Student: How does a helical minibinder grip a site where oily methionines and phenylalanines lie among charged side chains? It has to cover the former without stranding the latter away from water or a partner. The target is a C-type lysozyme inhibitor domain-containing protein from unclassified Rhodocyclales.

Target sequence: MFAGVALVVAGCAVQPQSPQALSYRCDDGREFAVSVAPSGGEASIEIARMRFSLVADPAAAPGEQFSCSMLTLRRQGDLASVDMEGSQHFSNCRIKR

Starting binder, 82 residues: NNPGFSRLVRRIIRRIRRRIGERLKKSPRVARIVERQLERSAEFFQYLLDNGAPERLLERLGEKIVEMLKERIEKLLEEEAQ

Here is the predicted structure of the unmutated complex.
Amino acid sequence: MFAGVALVVAGCAVQPQSPQALSYRCDDGREFAVSVAPSGGEASIEIARMRFSLVADPAAAPGEQFSCSMLTLRRQGDLASVDMEGSQHFSNCRIKR
Amino acid sequence: NNPGFSRLVRRIIRRIRRRIGERLKKSPRVARIVERQLERSAEFFQYLLDNGAPERLLERLGEKIVEMLKERIEKLLEEEAQ
């Protein structure tokens, strides 16, 4: 059940929808969830109840890189990572099922 | 737990609140929305800190949040005036 609109901070657009999100789990047990818009041009990432709206990087392969001013999400196959301020704080993350 | 955040996280949140405070005085509704956002931001900072994020990362993210909240507040005030 969706309890309402999650507000997004840091200039990322508010995304009130919660489409099918993919959860990722990283080597040290950290988790985040990602949903990609049907167009492939936008995504959202949720870390610790904070949601960021991301825009696809047109120079990257489709679906593989999305960013906002605070972070960059990279995905390849079942793997993902999140870079913040030049540091990869979420690395070797895999889709949870 | 520290009610419910470390000294570093509380300091960053206090700094953010101070930097946007004049804008919040314009609307109690906007202030409530932004205070919820600050609570989520504190949880996010605490999560990152608990997972090894260096202090400099939290400080840099805090600066970005200030600027984004300033823009968000103006948008919320415009919507309220409609």
């Amino acid at each position: 059940m969706f309890a309402g609109v999650a507000l997004v901070v840091a200039g990322c657009a508010v995304q009130p929808q919660s489409p099918q999100a993919l959860s990722y789990r990283c080597d040290d047990g950290r988790e985040f969830a990602v949903s990609v818009a049907p167009s492939g041009g936008e995504a959202s990432i949720e870390i610790a109840r904070m949601r960021f709206s991301l825009v696809a990087d047109p120079a990257a392969a489709p679906g593989e890189q999305f960013s906002c001013s605070m972070l960059t999400l990279r995905r390849q196959g079942d793997l993902a990572s999140v870079d913040m301020e030049g540091s990869q704080h979420f690395s070797n993350c895999r889709i949870k099922r | 737990n520290n009610p419910g955040f470390s000294r570093l996280v509380r300091r960053i949140i206090r700094r953010i609140r101070r930097r946007i405070g004049e804008r919040l005085k314009k609307s109690p509704r906007v202030a409530r929305i932004v205070e919820r956002q600050l609570e989520r931001s504190a949880e996010f900072f605490q999560y990152l800190l608990d997972n090894g994020a260096p202090e400099r990362l939290l400080e840099r993210l805090g600066e970005k949040i200030v600027e984004m909240l300033k823009e968000r507040i103006e948008k919320l005030l415009e919507e309220e005036a409609q």

Tutor: Every structure here is modelled, and every effect on binding is a computed judgment of that interface, with nothing measured. The binder meets the target through its second and third helices. Each trial is compared with the parent, meaning the best design so far.

Student: What happens with F44L/Y47A/R60Y?

Tutor: The calculation strongly disfavors it. In the parent, binder Phe44 on helix 2 nestles among target Ile47, Met50, Phe52 and Met84. Binder Tyr47 covers target Ile47, Ala48 and Phe90, while Arg60 on helix 3 forms a salt bridge with target Glu85. The variant has no reliable pose, and the blame cannot be divided.

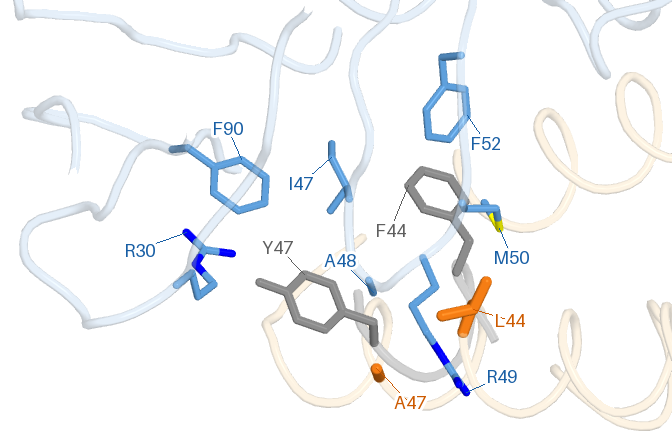
F44L/Y47A near target Ile47, Met50, Phe52 and Phe90, with old side chains gray, new ones orange and target residues blue. Only one of the repeated predictions is pictured each time, with dashes for its possible hydrogen bonds; only those that persist from model to model count as bonds in the text.

Student: And K64R/M68Y, on helix 3?

Tutor: That pair is expected to hurt. Binder Arg64 keeps the lysine's salt bridge to target Glu85 and adds a hydrogen bond to the backbone of target Ser69. However, binder Met68 rests against target Met70, whereas tyrosine finds no lasting contact. Either substitution could be responsible.

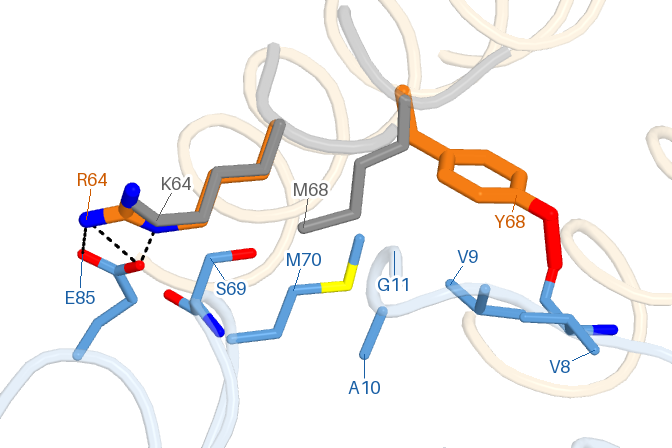
K64R/M68Y with target Ser69, Met70 and Glu85.

Student: How does R60Y/I65V/M68D fare?

Tutor: It is expected to hurt badly, and the binder cannot be placed with confidence. Binder Arg60 loses the charge that pairs with target Glu85, while binder Ile65 and Met68, both against target Met70, become smaller and charged respectively. That plausibly weakens both kinds of contact.

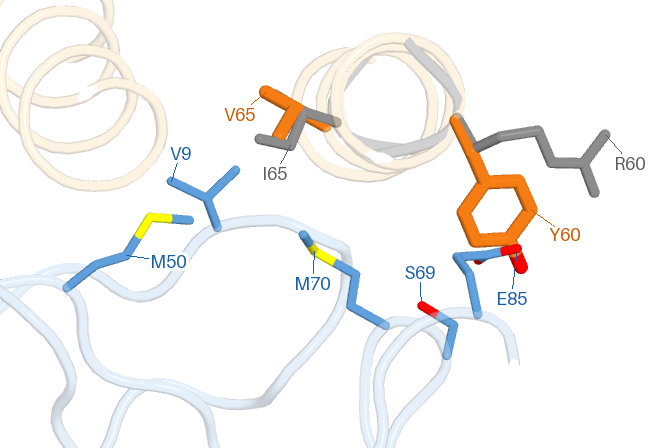
R60Y/I65V laid onto the parent's pose, near target Met70 and Glu85.

Student: What about F44L/Y47P?

Tutor: This is heavily disfavored by the calculation, with no dependable pose. Two binder rings leave the patch around target Ile47, and proline, lacking a backbone amide hydrogen, may also distort helix 2.

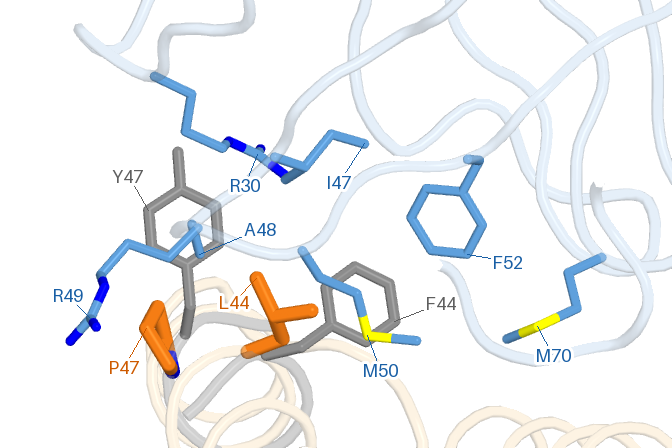
F44L/Y47P overlaid on the parent's pose, beside target Ile47, Ala48, Met50 and Phe52.

Student: Suppose the substitutions are Y47W/R60Y.

Tutor: They are expected to hurt a great deal. Binder Tyr47 hydrogen-bonds to the backbone of target Glu31, and tryptophan may fit that spot poorly. Tyrosine also cannot replace binder Arg60's salt bridge. Without a trustworthy pose, both explanations remain guesses.

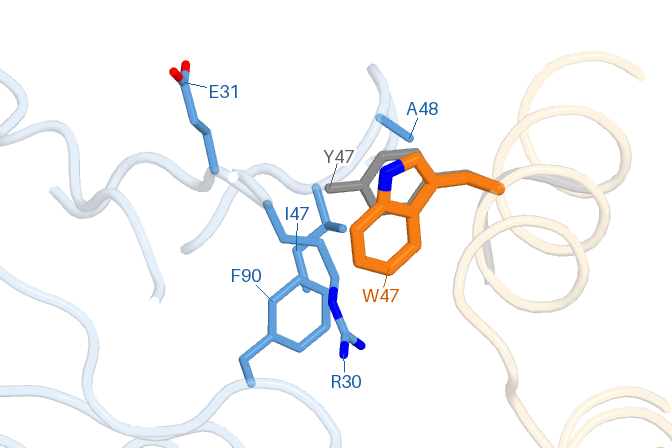
Y47W placed on the parent's pose, with target Glu31, Ile47, Ala48 and Phe90.

Student: What does Q37E/K64R do?

Tutor: The calculation disfavors it. On helix 2, binder Gln37 touches target Val9, while glutamate touches target Leu7 instead. Binder Arg64 still pairs with target Glu85 and lies against Met70, but loses the lysine's packing with target Ser69 and Glu85. Keeping the charge may not preserve the fit.

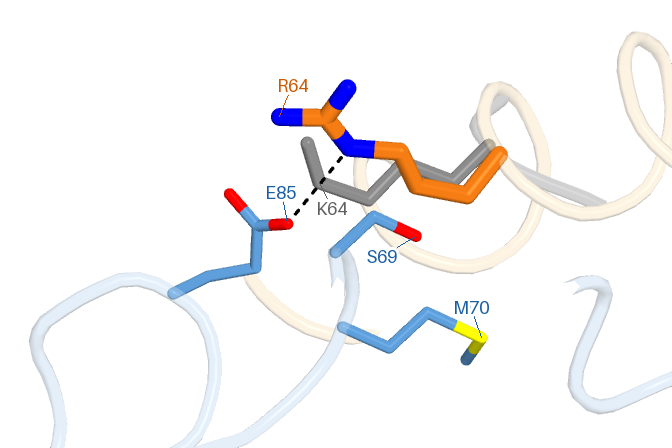
K64R beside target Ser69, Met70 and Glu85.

Student: And M68E/L69N?

Tutor: This trial is expected to hurt. Binder position 68 trades nonpolar contact with target Met70 for a hydrogen bond to target Ser69. Binder Leu69 has no stable target contact, and asparagine only grazes target Val8. Perhaps the new bond does not repay the loss of two hydrophobic side chains from helix 3.

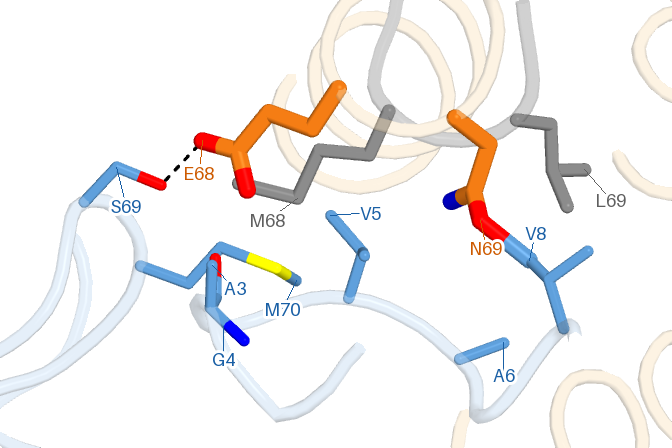
M68E/L69N with target Val8, Ser69 and Met70.

Student: How about N51E/K64R?

Tutor: It is disfavored by the calculation. On helix 2, binder Glu51 keeps the asparagine's packing and backbone hydrogen bond with target Arg30, but gains no salt bridge. Binder Arg64 stays paired with target Glu85 while leaving target Ser69. Elsewhere, binder Phe44 loses target Met84, and binder Tyr47 loses its bond to target Glu31, which may contribute.

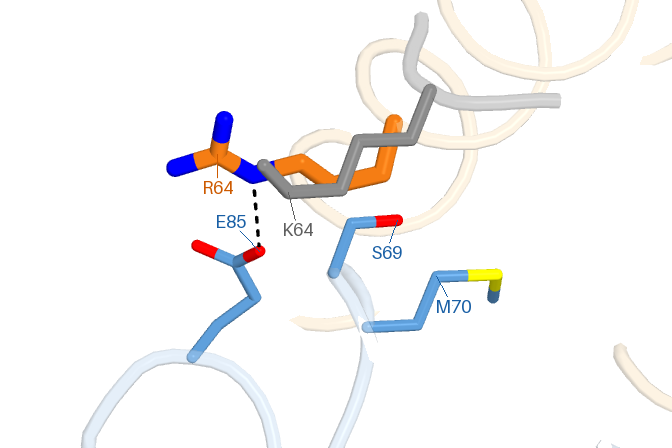
K64R shown with target Ser69, Met70 and Glu85.

Student: What comes of A42G/N51H?

Tutor: It is expected to help, and becomes the parent. Binder His51 lies against target Arg30 without the asparagine's backbone hydrogen bond, while position 42 on helix 2 has no steady contact before or after. The pose shifts, bringing binder Tyr47 against target Arg30 too. Rings can suit arginine's flat charged group, but neither substitution is tested alone.

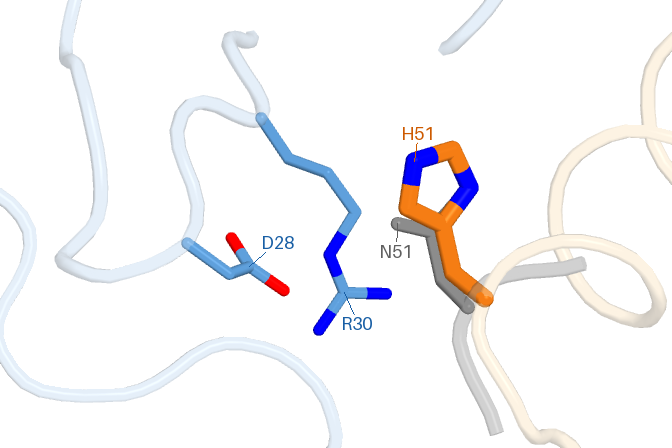
N51H near target Asp28 and Arg30.

Student: From there, what about S41I/A53V?

Tutor: The calculation disfavors this pair. On helix 2, binder Ile41 presses against target Met50, which serine only brushes. Binder loop position 53 skims target Leu-free surface at His89 either way. Despite some gains elsewhere, binder Phe44 loses target Met84 and binder Tyr47 loses target Arg30, so the added bulk may unseat the helix.

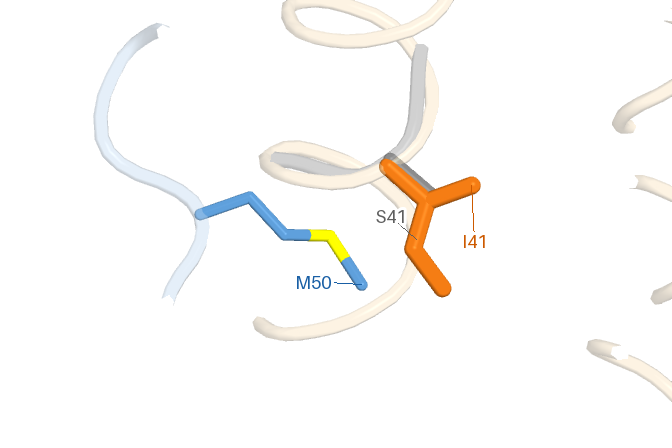
S41I next to target Met50.

Student: And F44M/Y47V/K64R?

Tutor: That is expected to hurt severely, and no convincing pose emerges. The binder gives up the rings that cover target Met50, Phe52, Ile47 and Phe90, along with the lysine fitted against target Glu85. Their separate costs are unknown.

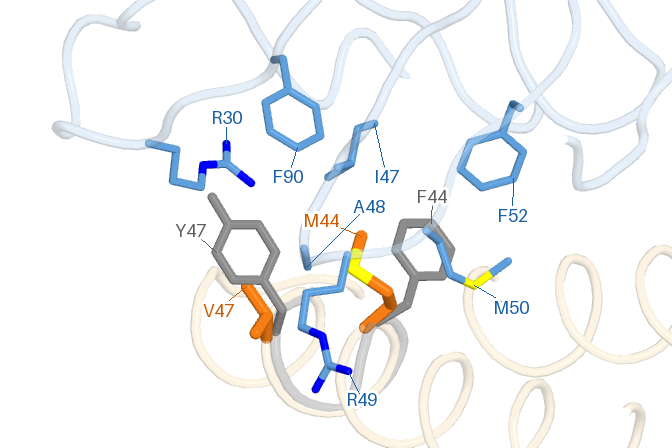
F44M/Y47V laid onto the parent's pose, among target Ile47, Met50, Phe52 and Phe90.

Student: What is the outcome for F44W/L48I?

Tutor: It is strongly disfavored by the calculation. Binder Trp44 retains the phenylalanine's partners and also reaches target Met70. One helical turn along, binder Leu48 sits against target Met84 and Phe90, but isoleucine meets target His89 instead. The larger ring or the altered branching may spoil the hydrophobic fit.

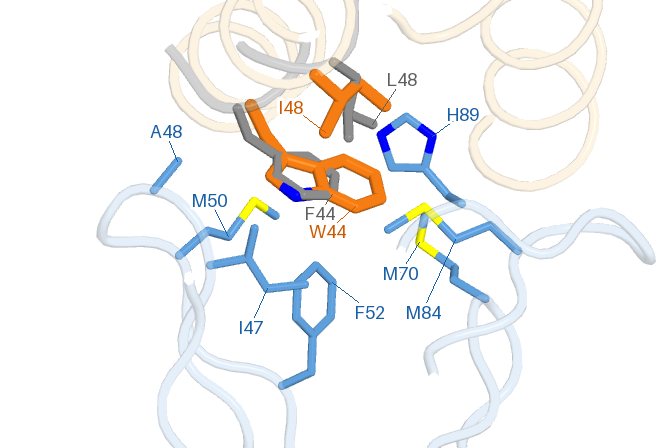
F44W/L48I with target Met50, Phe52, Met70, Met84 and His89.

Student: How does E43N/R60H compare?

Tutor: It is expected to hurt. Binder Glu43 on helix 2 forms a salt bridge with target Arg49, as binder Arg60 does with target Glu85. Neither replacement holds a target contact, and binder Lys64 also loses its packing against that glutamate. At least one of these pairings probably matters.

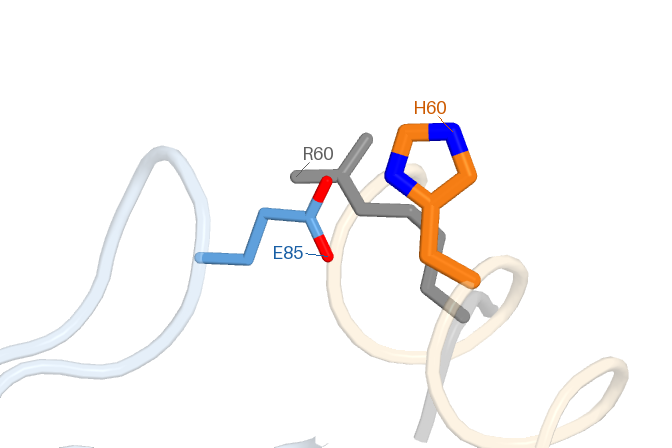
R60H beside target Glu85.

Student: What about S41A/Y47S?

Tutor: The calculation favors it, so both substitutions are carried forward. Binder Ala41 settles against target Met50 more closely than serine does, perhaps because a small nonpolar group suits methionine. Binder Ser47 gives up the tyrosine's packing with target Arg30, Ile47 and Phe90, and merely brushes target Ala48. The contacts do not readily explain the gain, but the tyrosine is dispensable in this setting.

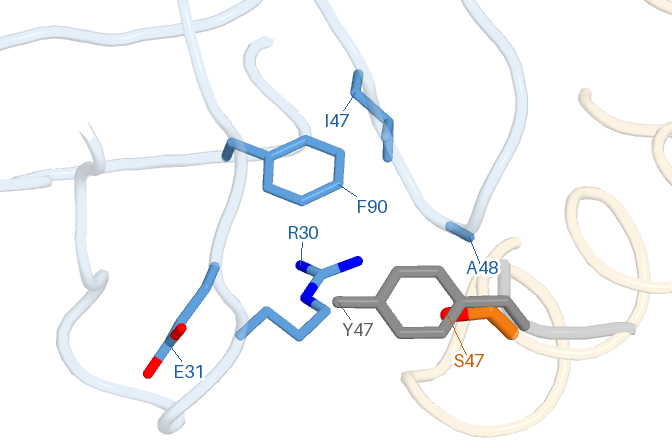
Y47S near target Arg30, Ile47, Ala48 and Phe90.

Student: And F45L/L49K/L57N?

Tutor: This set is expected to help, giving a new parent. On helix 3, binder Leu57 touches target Met84, Glu85 and His89. Asparagine leaves the methionine, stays against the glutamate and hydrogen-bonds to the histidine, which may suit this polar edge. Binder Phe44 gains target Met70, binder Leu61 gains target Glu85, and binder Lys64 bonds to target Ser69's backbone. Positions 45 and 49 on helix 2 make no steady target contact either way, but could contribute indirectly.

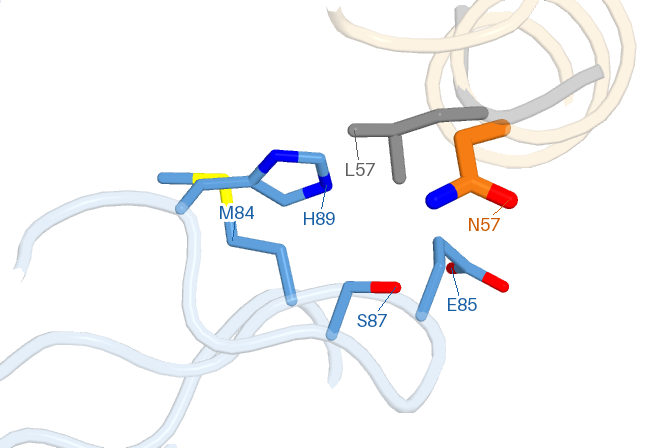
L57N among target Met84, Glu85, Ser87 and His89.

Student: What happens with R40Y/H51K?

Tutor: It is heavily disfavored by the calculation, leaving the pose uncertain. Binder Arg40 on helix 2 lies against target Arg49 despite their like charges, and binder His51 touches target Asp28 and Arg30. Tyrosine removes one possible repulsion, but lysine may introduce another beside target Arg30.

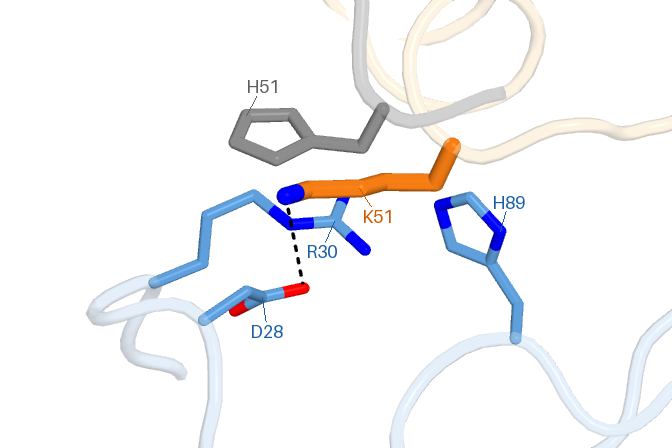
H51K with target Asp28, Arg30 and His89.

Student: How does A41I/L61A fare?

Tutor: It is expected to hurt greatly. Binder Leu61 on helix 3 spans target Met70, Met84 and Glu85, whereas alanine hardly reaches Met70, probably leaving a gap. Binder Ala41 only grazes target Met50 in this parent, and isoleucine adds just a faint touch on target Leu7. Binder Leu48, His51 and Asn57 also lose interactions with target Phe90, Asp28 and His89, respectively.

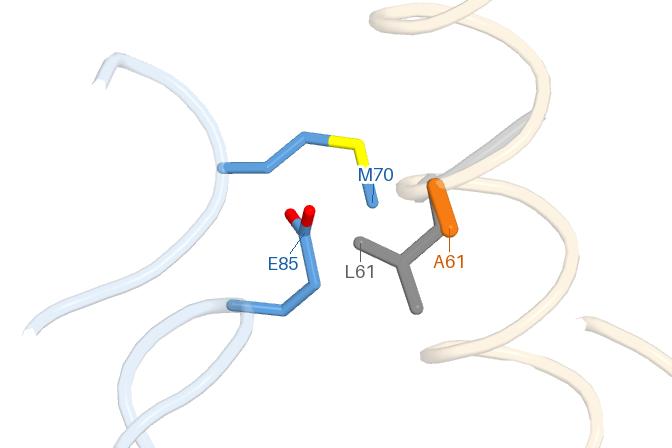
L61A near target Met70 and Glu85, with the old binder laid onto the new pose.

Student: Which design comes out best, then?

Tutor: The one carrying S41A/A42G/F45L/Y47S/L49K/N51H/L57N. The calculation strongly favors it over the start, and its interface is predicted with confidence.

Final sequence: NNPGFSRLVRRIIRRIRRRIGERLKKSPRVARIVERQLERAGEFLQSLKDHGAPERNLERLGEKIVEMLKERIEKLLEEEAQ

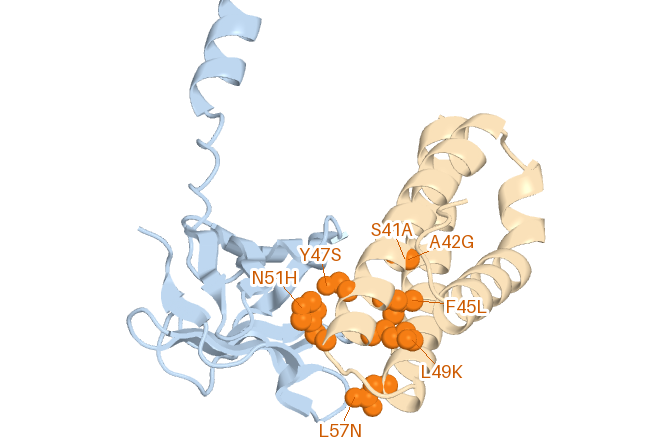
The whole final complex, with the target pale blue, the binder pale orange and side chains that differ from the start as orange spheres.

Student: So what does this target want from a binder?

Tutor: The substitutions all come in groups, so preferences at single positions are inferences. The predictions favor a hydrophobic center of binder Phe44, Leu48, Leu61 and Ile65 over target Ile47, Met50, Phe52, Met70, Met84 and Phe90.

Around that center, they favor matched polar partners: binder Glu43 for target Arg49, binder Arg60 and Lys64 for target Glu85, binder His51 for target Asp28 and Arg30, and binder Asn57 for target His89. Small side chains suffice at binder positions 41 and 47.

On the binder, the predictions argue against replacing Phe44 with leucine, methionine or tryptophan, shrinking Leu61, or putting isoleucine at 41 or 48. They also disfavor designs with a charged residue at 51, with the charge removed from 43 or 60, or with arginine in place of Lys64.